A tryptophan stands out on the face of this target, an acylphosphatase from Bacteroidota, in a site formed by two helices and their neighboring loops and dotted with aspartates. The binder is a nanobody, with residues numbered sequentially along each chain. Every structure and outcome here is computed by a predictive model, and nothing is measured at the bench.

Target sequence: MPTIHLVIKGKVQGVFFRATAKDVAKALDLKGWVKNTPEGDVEVLATGDEDAIRQFIEWSKRGPDKALVSSVAVTSLNEKPFNDFRIIRG

Starting nanobody: QVQLVESGGGVVQPGRSLRLSCAASGFTSEVLQMGWYRQAPGKQRELVARILIRPDRTNYADSVKGRFTISRDNSKNTMYLQMNSLKPEDTAVYYCAADTLLPGGYVSAHWGQGTQVTVSS

A model of the two together, with the target as the first chain:
Amino acid sequence: MPTIHLVIKGKVQGVFFRATAKDVAKALDLKGWVKNTPEGDVEVLATGDEDAIRQFIEWSKRGPDKALVSSVAVTSLNEKPFNDFRIIRG
Amino acid sequence: QVQLVESGGGVVQPGRSLRLSCAASGFTSEVLQMGWYRQAPGKQRELVARILIRPDRTNYADSVKGRFTISRDNSKNTMYLQMNSLKPEDTAVYYCAADTLLPGGYVSAHWGQGTQVTVSS
């Protein structure tokens, strides 16, 4: 199953982005994690079905309505398995 | 208002079959997935089977693979769970569930009331 890495820039911290991303990822059967970066971005690592990943990327371009996403950088990685989708806080 | 109504539960002997139905109505937002979950007394609710809508892909719990089949009839907005070769350990309340994506970017979870399935001699 493919693994992708996302860096989501904009007004994306403090707007429920991580919590909402977890809900969307779980609904799409994606595994991995989401975190805030020191640079003010949101970073995601996700493994799952290719179509589910595309849906997640499309969602991430807008995020929850309090977010203002300016860009989403996507990188493909070698498959990395995960058992769940978690928020990393530090 | 989204409503999910389960039917088809009952008491059956081991080795028999049941077919659960979930009549869905009131969706106004994109549906991400629909599925069946179950909860036996004293246990956590667990996924039984689900359909991811856009990739059109199904997932099954290992304990039901080869015995249960999830399907959907789009023309009737009805989801089904065909349960063959039932075992006593399948005894649980079965719930229909759906996740929708709201215009504001949030996920909304919807649950039915549940239908009891009891497998006993």

At the start, the nanobody's CDR1 lies against target A27 and L28, CDR2 faces target D29, D49 and D51, and CDR3 reaches the tryptophan, W59, and the loop after it. Each round makes one replacement in the working design, the best nanobody so far.

What happens when R54L puts a leucine in CDR2? Predicted affinity falls. The arginine rests against target Q55, while the leucine variant cannot be placed reliably. A polar side chain may suit that neighbor better in this design, but there are no new contacts to confirm it.

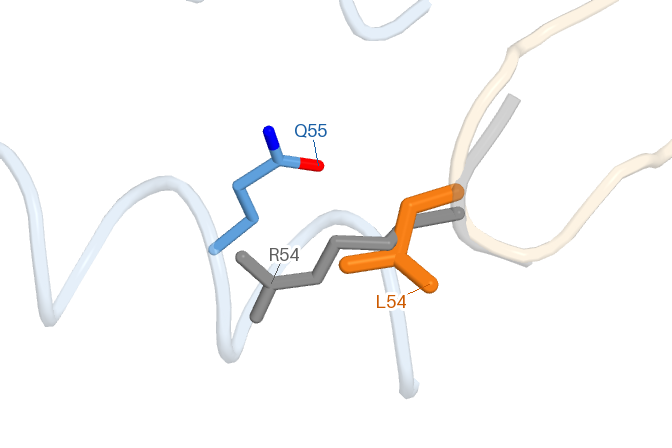
R54L beside target Q55, with the old side chain gray, the new one orange and the target's residues blue. In every panel, a dashed line is a polar contact in that particular model; a bond that most other predictions lack is treated as absent in the text.

How does the same exchange fare elsewhere in CDR2, as R50L? It is computed to be strongly unfavorable. The arginine forms a salt bridge with target D29 and a hydrogen bond to the backbone of target K26. Leucine's side chain can make neither, which probably explains why the variant has no dependable binding arrangement.

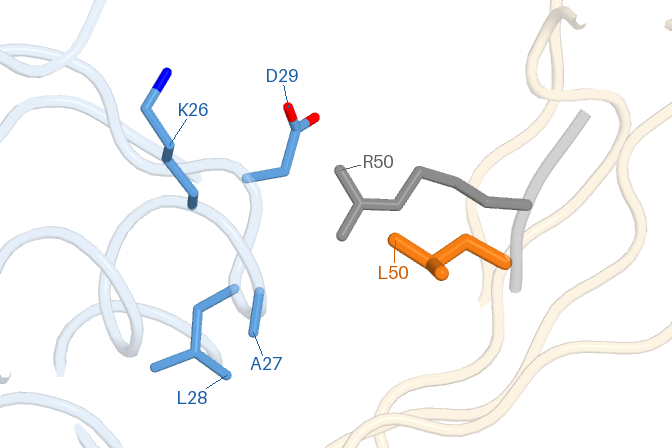
R50L with target K26, A27, L28 and D29.

What does a shorter polar side chain, Q33S, do in CDR1? Predicted affinity rises sharply. Glutamine simply leans on target A27, whereas serine hydrogen-bonds to that residue's backbone. The small hydroxyl seems to have just the reach for this close approach to the helix, and S33 joins the working design.

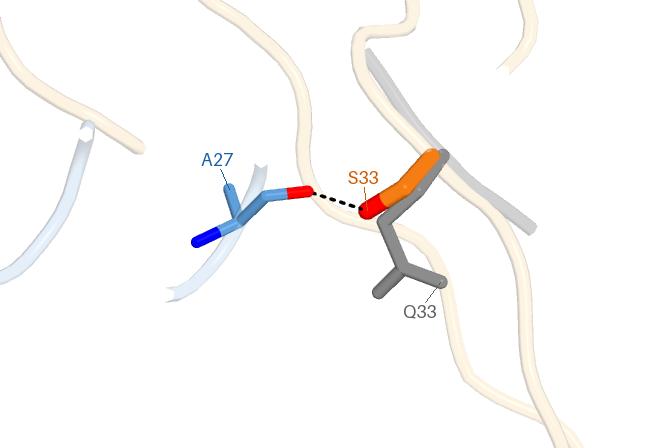
Q33S next to target A27.

Does adding a positive charge to CDR2 with N59R matter? Predicted affinity hardly moves. Binder N59 touches target D29, and arginine adds a salt bridge to that contact but also comes near the positive target K31. Attraction and repulsion may cancel, and the asparagine stays.

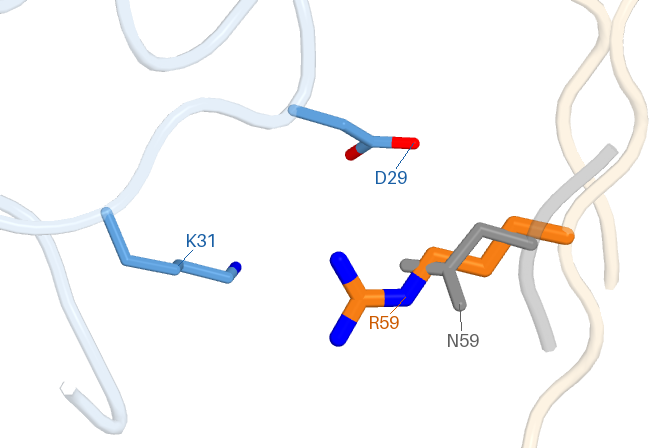
N59R with target D29 and K31.

Suppose the CDR2 proline becomes arginine, P55R: what follows? Predicted affinity falls steeply. Proline sits against target D51, and although arginine could in principle pair with that acid, the modelled complex is too uncertain to show its contacts. A nearby opposite charge is evidently no guarantee.

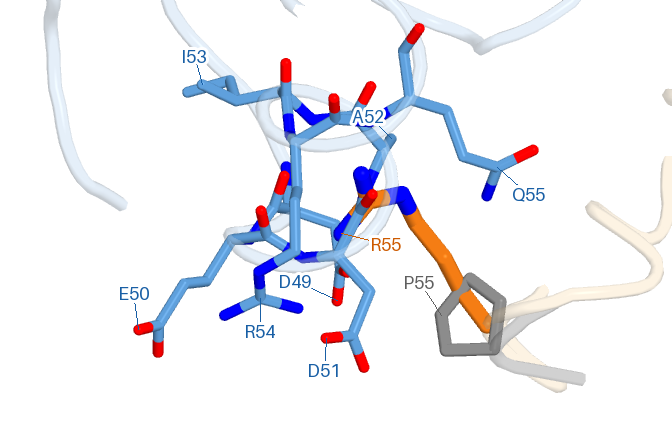
P55R, laid onto the earlier design's pose, with target D49, E50, D51, A52, I53, R54 and Q55.

What comes of giving a CDR3 glycine a side chain, with G104K? The replacement is computed to be unfavorable. Lysine keeps the backbone-to-backbone hydrogen bond with target D65 and also presses against that residue, but binder R54 loses a backbone hydrogen bond to target Q55. Perhaps glycine's flexibility lets the loop settle without disturbing the rest of the interface.

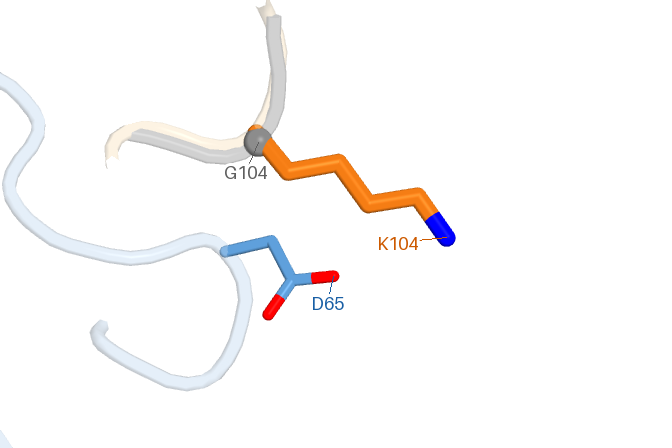
G104K beside target D65.

How does the interface respond to one extra methylene in CDR3, from D99E? Predicted affinity falls. Both acids contact target A27, so the contacts do not explain the difference, though space there may be tight.

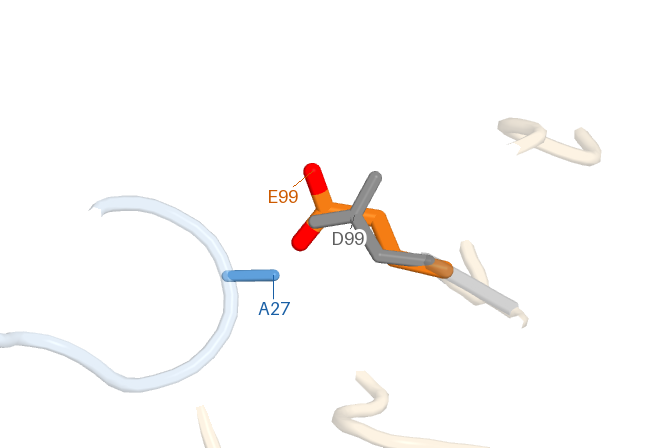
D99E beside target A27.

What about exchanging isomers in CDR2, with L52I? This is computed to be highly unfavorable. Isoleucine meets target L28 and D29 just as leucine does, but binder R50 no longer nestles against D29. Branching closer to the backbone may unsettle that neighboring arginine.

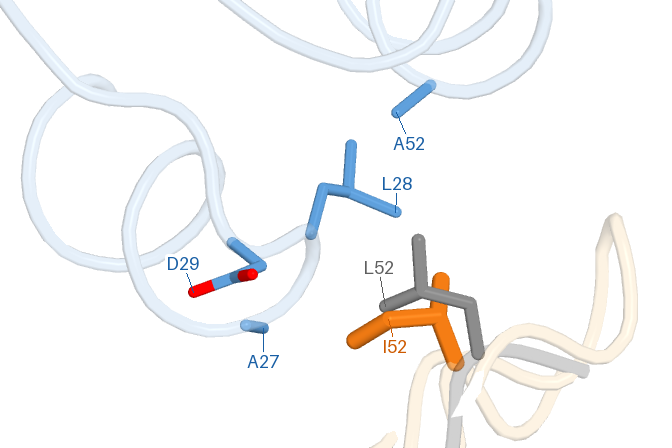
L52I among target A27, L28, D29 and A52.

And the same isomer swap in CDR1, L32I? Predicted affinity falls a long way. Leucine covers target A27 and L28, a small hydrophobic patch, while the isoleucine variant's position on the target is uncertain. Since both side chains are nonpolar, shape is the likely issue.

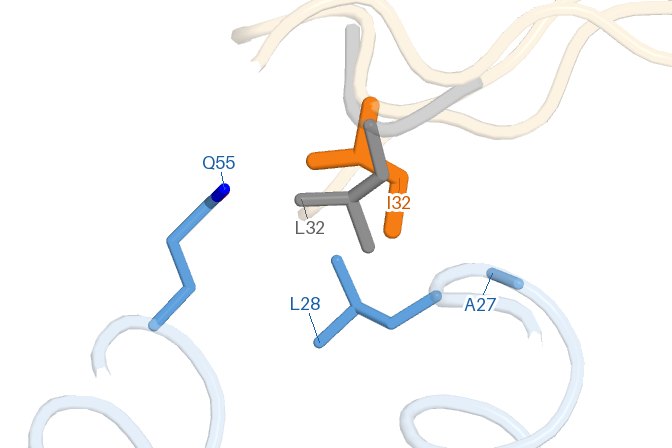
L32I with target A27, L28 and Q55.

How does valine do in place of the CDR2 proline, as P55V? It is computed to be very unfavorable. Valine still touches target D51, but binder S33 loses its hydrogen bond to target A27, binder R50 its close fit against target D29, and binder R54 its backbone hydrogen bond to target Q55. Such scattered losses suggest a shift in how the nanobody sits.

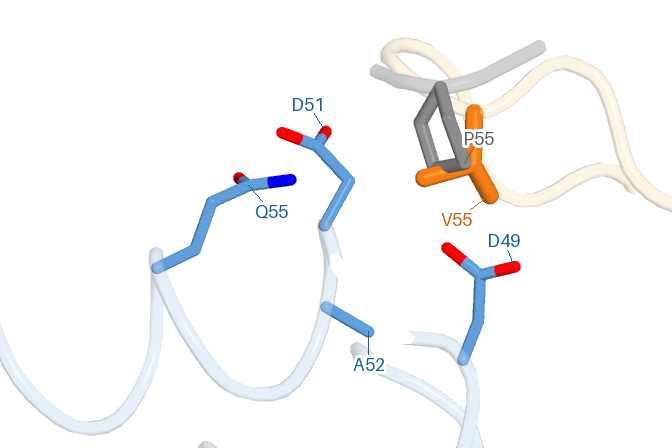
P55V with target D49, D51, A52 and Q55.

What does serine do at that position, as P55S? Predicted affinity rises, and S55 is carried forward alongside S33. The contact with target D51 persists, and the differences lie elsewhere. Binder E30 gains a hydrogen bond to target Q55, binder R54 trades its backbone hydrogen bond to Q55 for a salt bridge with target E58, and binder L52 lets go of target D29. Serine may allow the loop to relax into a better polar fit along the helix.

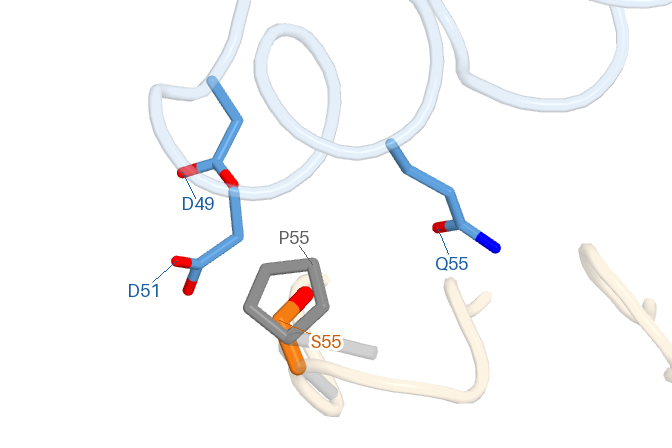
P55S with target D49, D51 and Q55.

With both serines in place, what does R54L do now? Predicted affinity stays about level. Leucine gives up the salt bridge to target E58 but keeps contact with target Q55 and adds one with target D51, which may compensate. The working design retains R54, and the contrast with the first round shows that a replacement's effect depends on its surroundings.

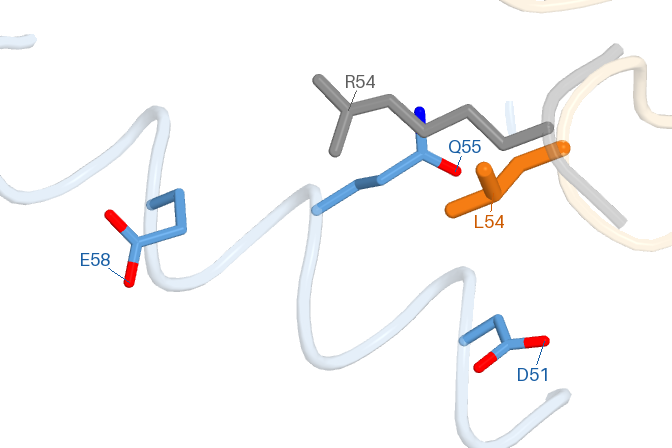
R54L with target D51, Q55 and E58.

What if S55Y brings an aromatic ring into CDR2? The change is computed to be roughly neutral, so serine remains. Tyrosine lies against target D51 as serine does. Bulk alone therefore seems unable to explain the results for valine and arginine here.

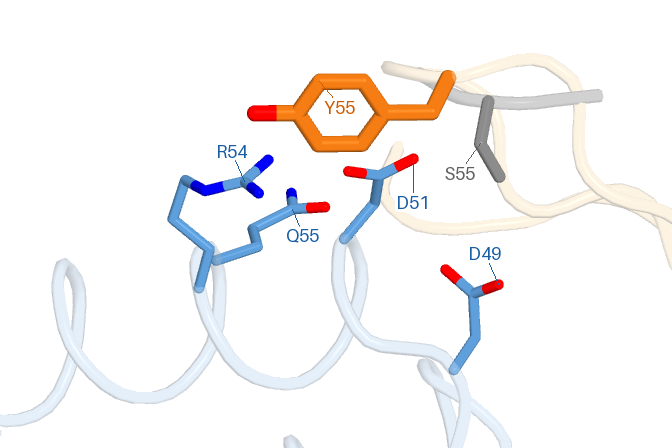
S55Y with target D49, D51, R54 and Q55.

How does CDR3 take a hydrophobic side chain, with G105L? Predicted affinity falls. Leucine preserves glycine's backbone hydrogen bond to target W59 and adds packing against target W59, R62 and G63. The contacts show no loss, so the cost may lie in a loop conformation that glycine adopts more easily.

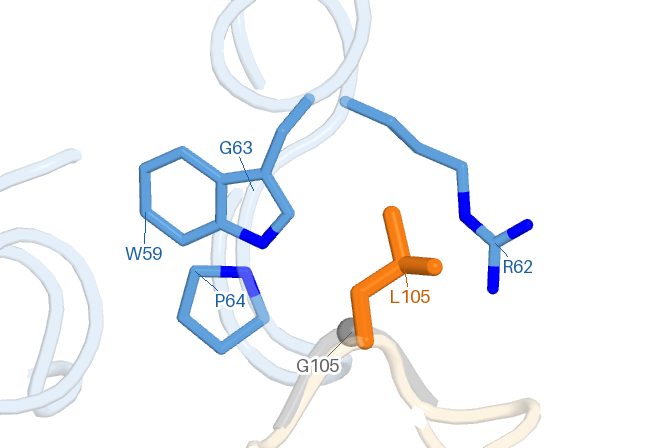
G105L with target W59, R62, G63 and P64.

What is the effect of a nonpolar residue in CDR2, from N59L? Predicted affinity is essentially unchanged, and the working design keeps its asparagine. Leucine touches target D29 as asparagine and arginine do, which suggests that this position cares little about side-chain chemistry.

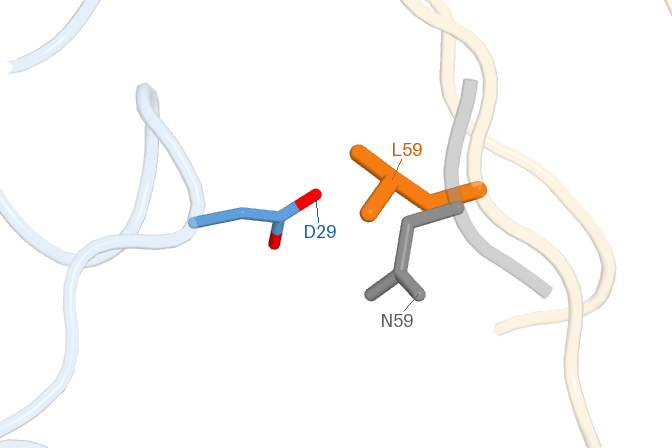
N59L beside target D29.

What follows from putting a proline into CDR1, with V31P? It is computed to make little difference and is not adopted. Neither residue holds a consistent contact with the target. Elsewhere, binder R54 moves its salt bridge from target E58 to target D51, binder L52 regains target D29, and binder E30 loses its hydrogen bond to target Q55. These shifts appear to balance.

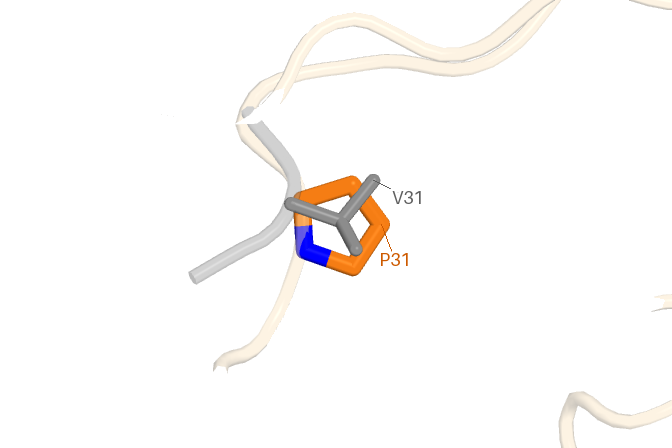
V31P, with no target residue close enough to be drawn.

What does tyrosine do in CDR3, as G105Y? Predicted affinity falls sharply. The backbone hydrogen bond to target W59 survives, and the new side chain lies against target W59 and R62 and hydrogen-bonds to the latter. As with leucine, added contacts apparently fail to repay the loss of glycine's small size or backbone freedom.

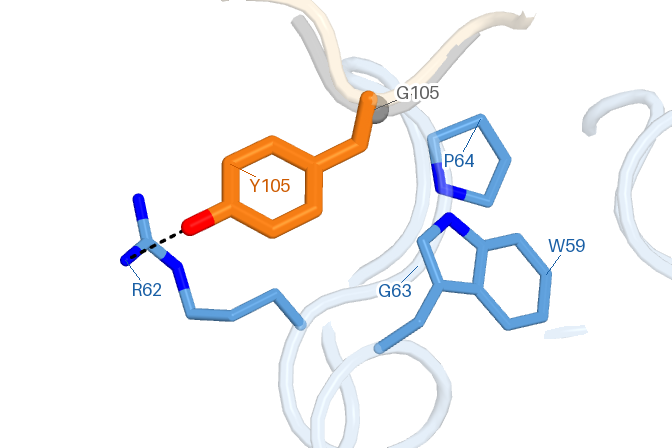
G105Y with target W59, R62, G63 and P64.

The best design overall carries Q33S and P55S. Its predicted affinity is far above that of the start, and its interface is modelled with confidence.

Final nanobody: QVQLVESGGGVVQPGRSLRLSCAASGFTSEVLSMGWYRQAPGKQRELVARILIRSDRTNYADSVKGRFTISRDNSKNTMYLQMNSLKPEDTAVYYCAADTLLPGGYVSAHWGQGTQVTVSS

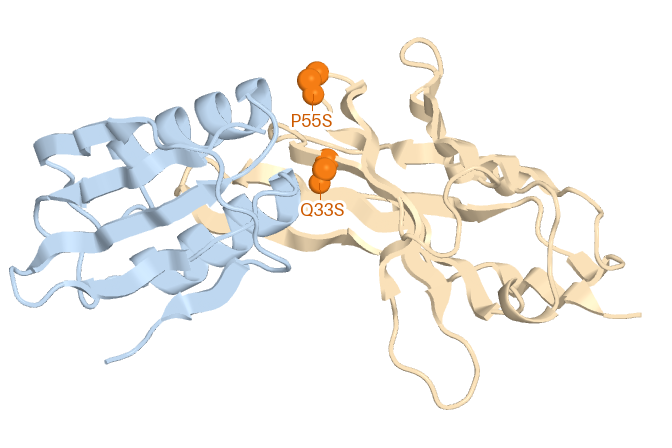
The whole final complex, with the target pale blue, the binder pale orange and the side chains that differ from the start as orange spheres.

So what does this target want from a binder? Around target K26 to D29, the predictions favor a precise fit: leucines at binder positions 32 and 52, a serine at 33 to hydrogen-bond to the target backbone, aspartate over glutamate at 99, and an arginine at 50 to engage both the backbone and target D29. Near target W59 and D65, they favor glycines at binder positions 104 and 105, which bond through their backbones. Binder R57, L101, Y106 and V107 also make contacts, though no round tests them.

At binder position 55, the predictions favor serine or tyrosine over proline, while positions 31, 59 and, once both serines are present, 54 tolerate the alternatives tried. They weigh against removing the arginine at 50, against isoleucine at 32 or 52, against valine or arginine at 55, and against large side chains on the two CDR3 glycines, even when these add contacts.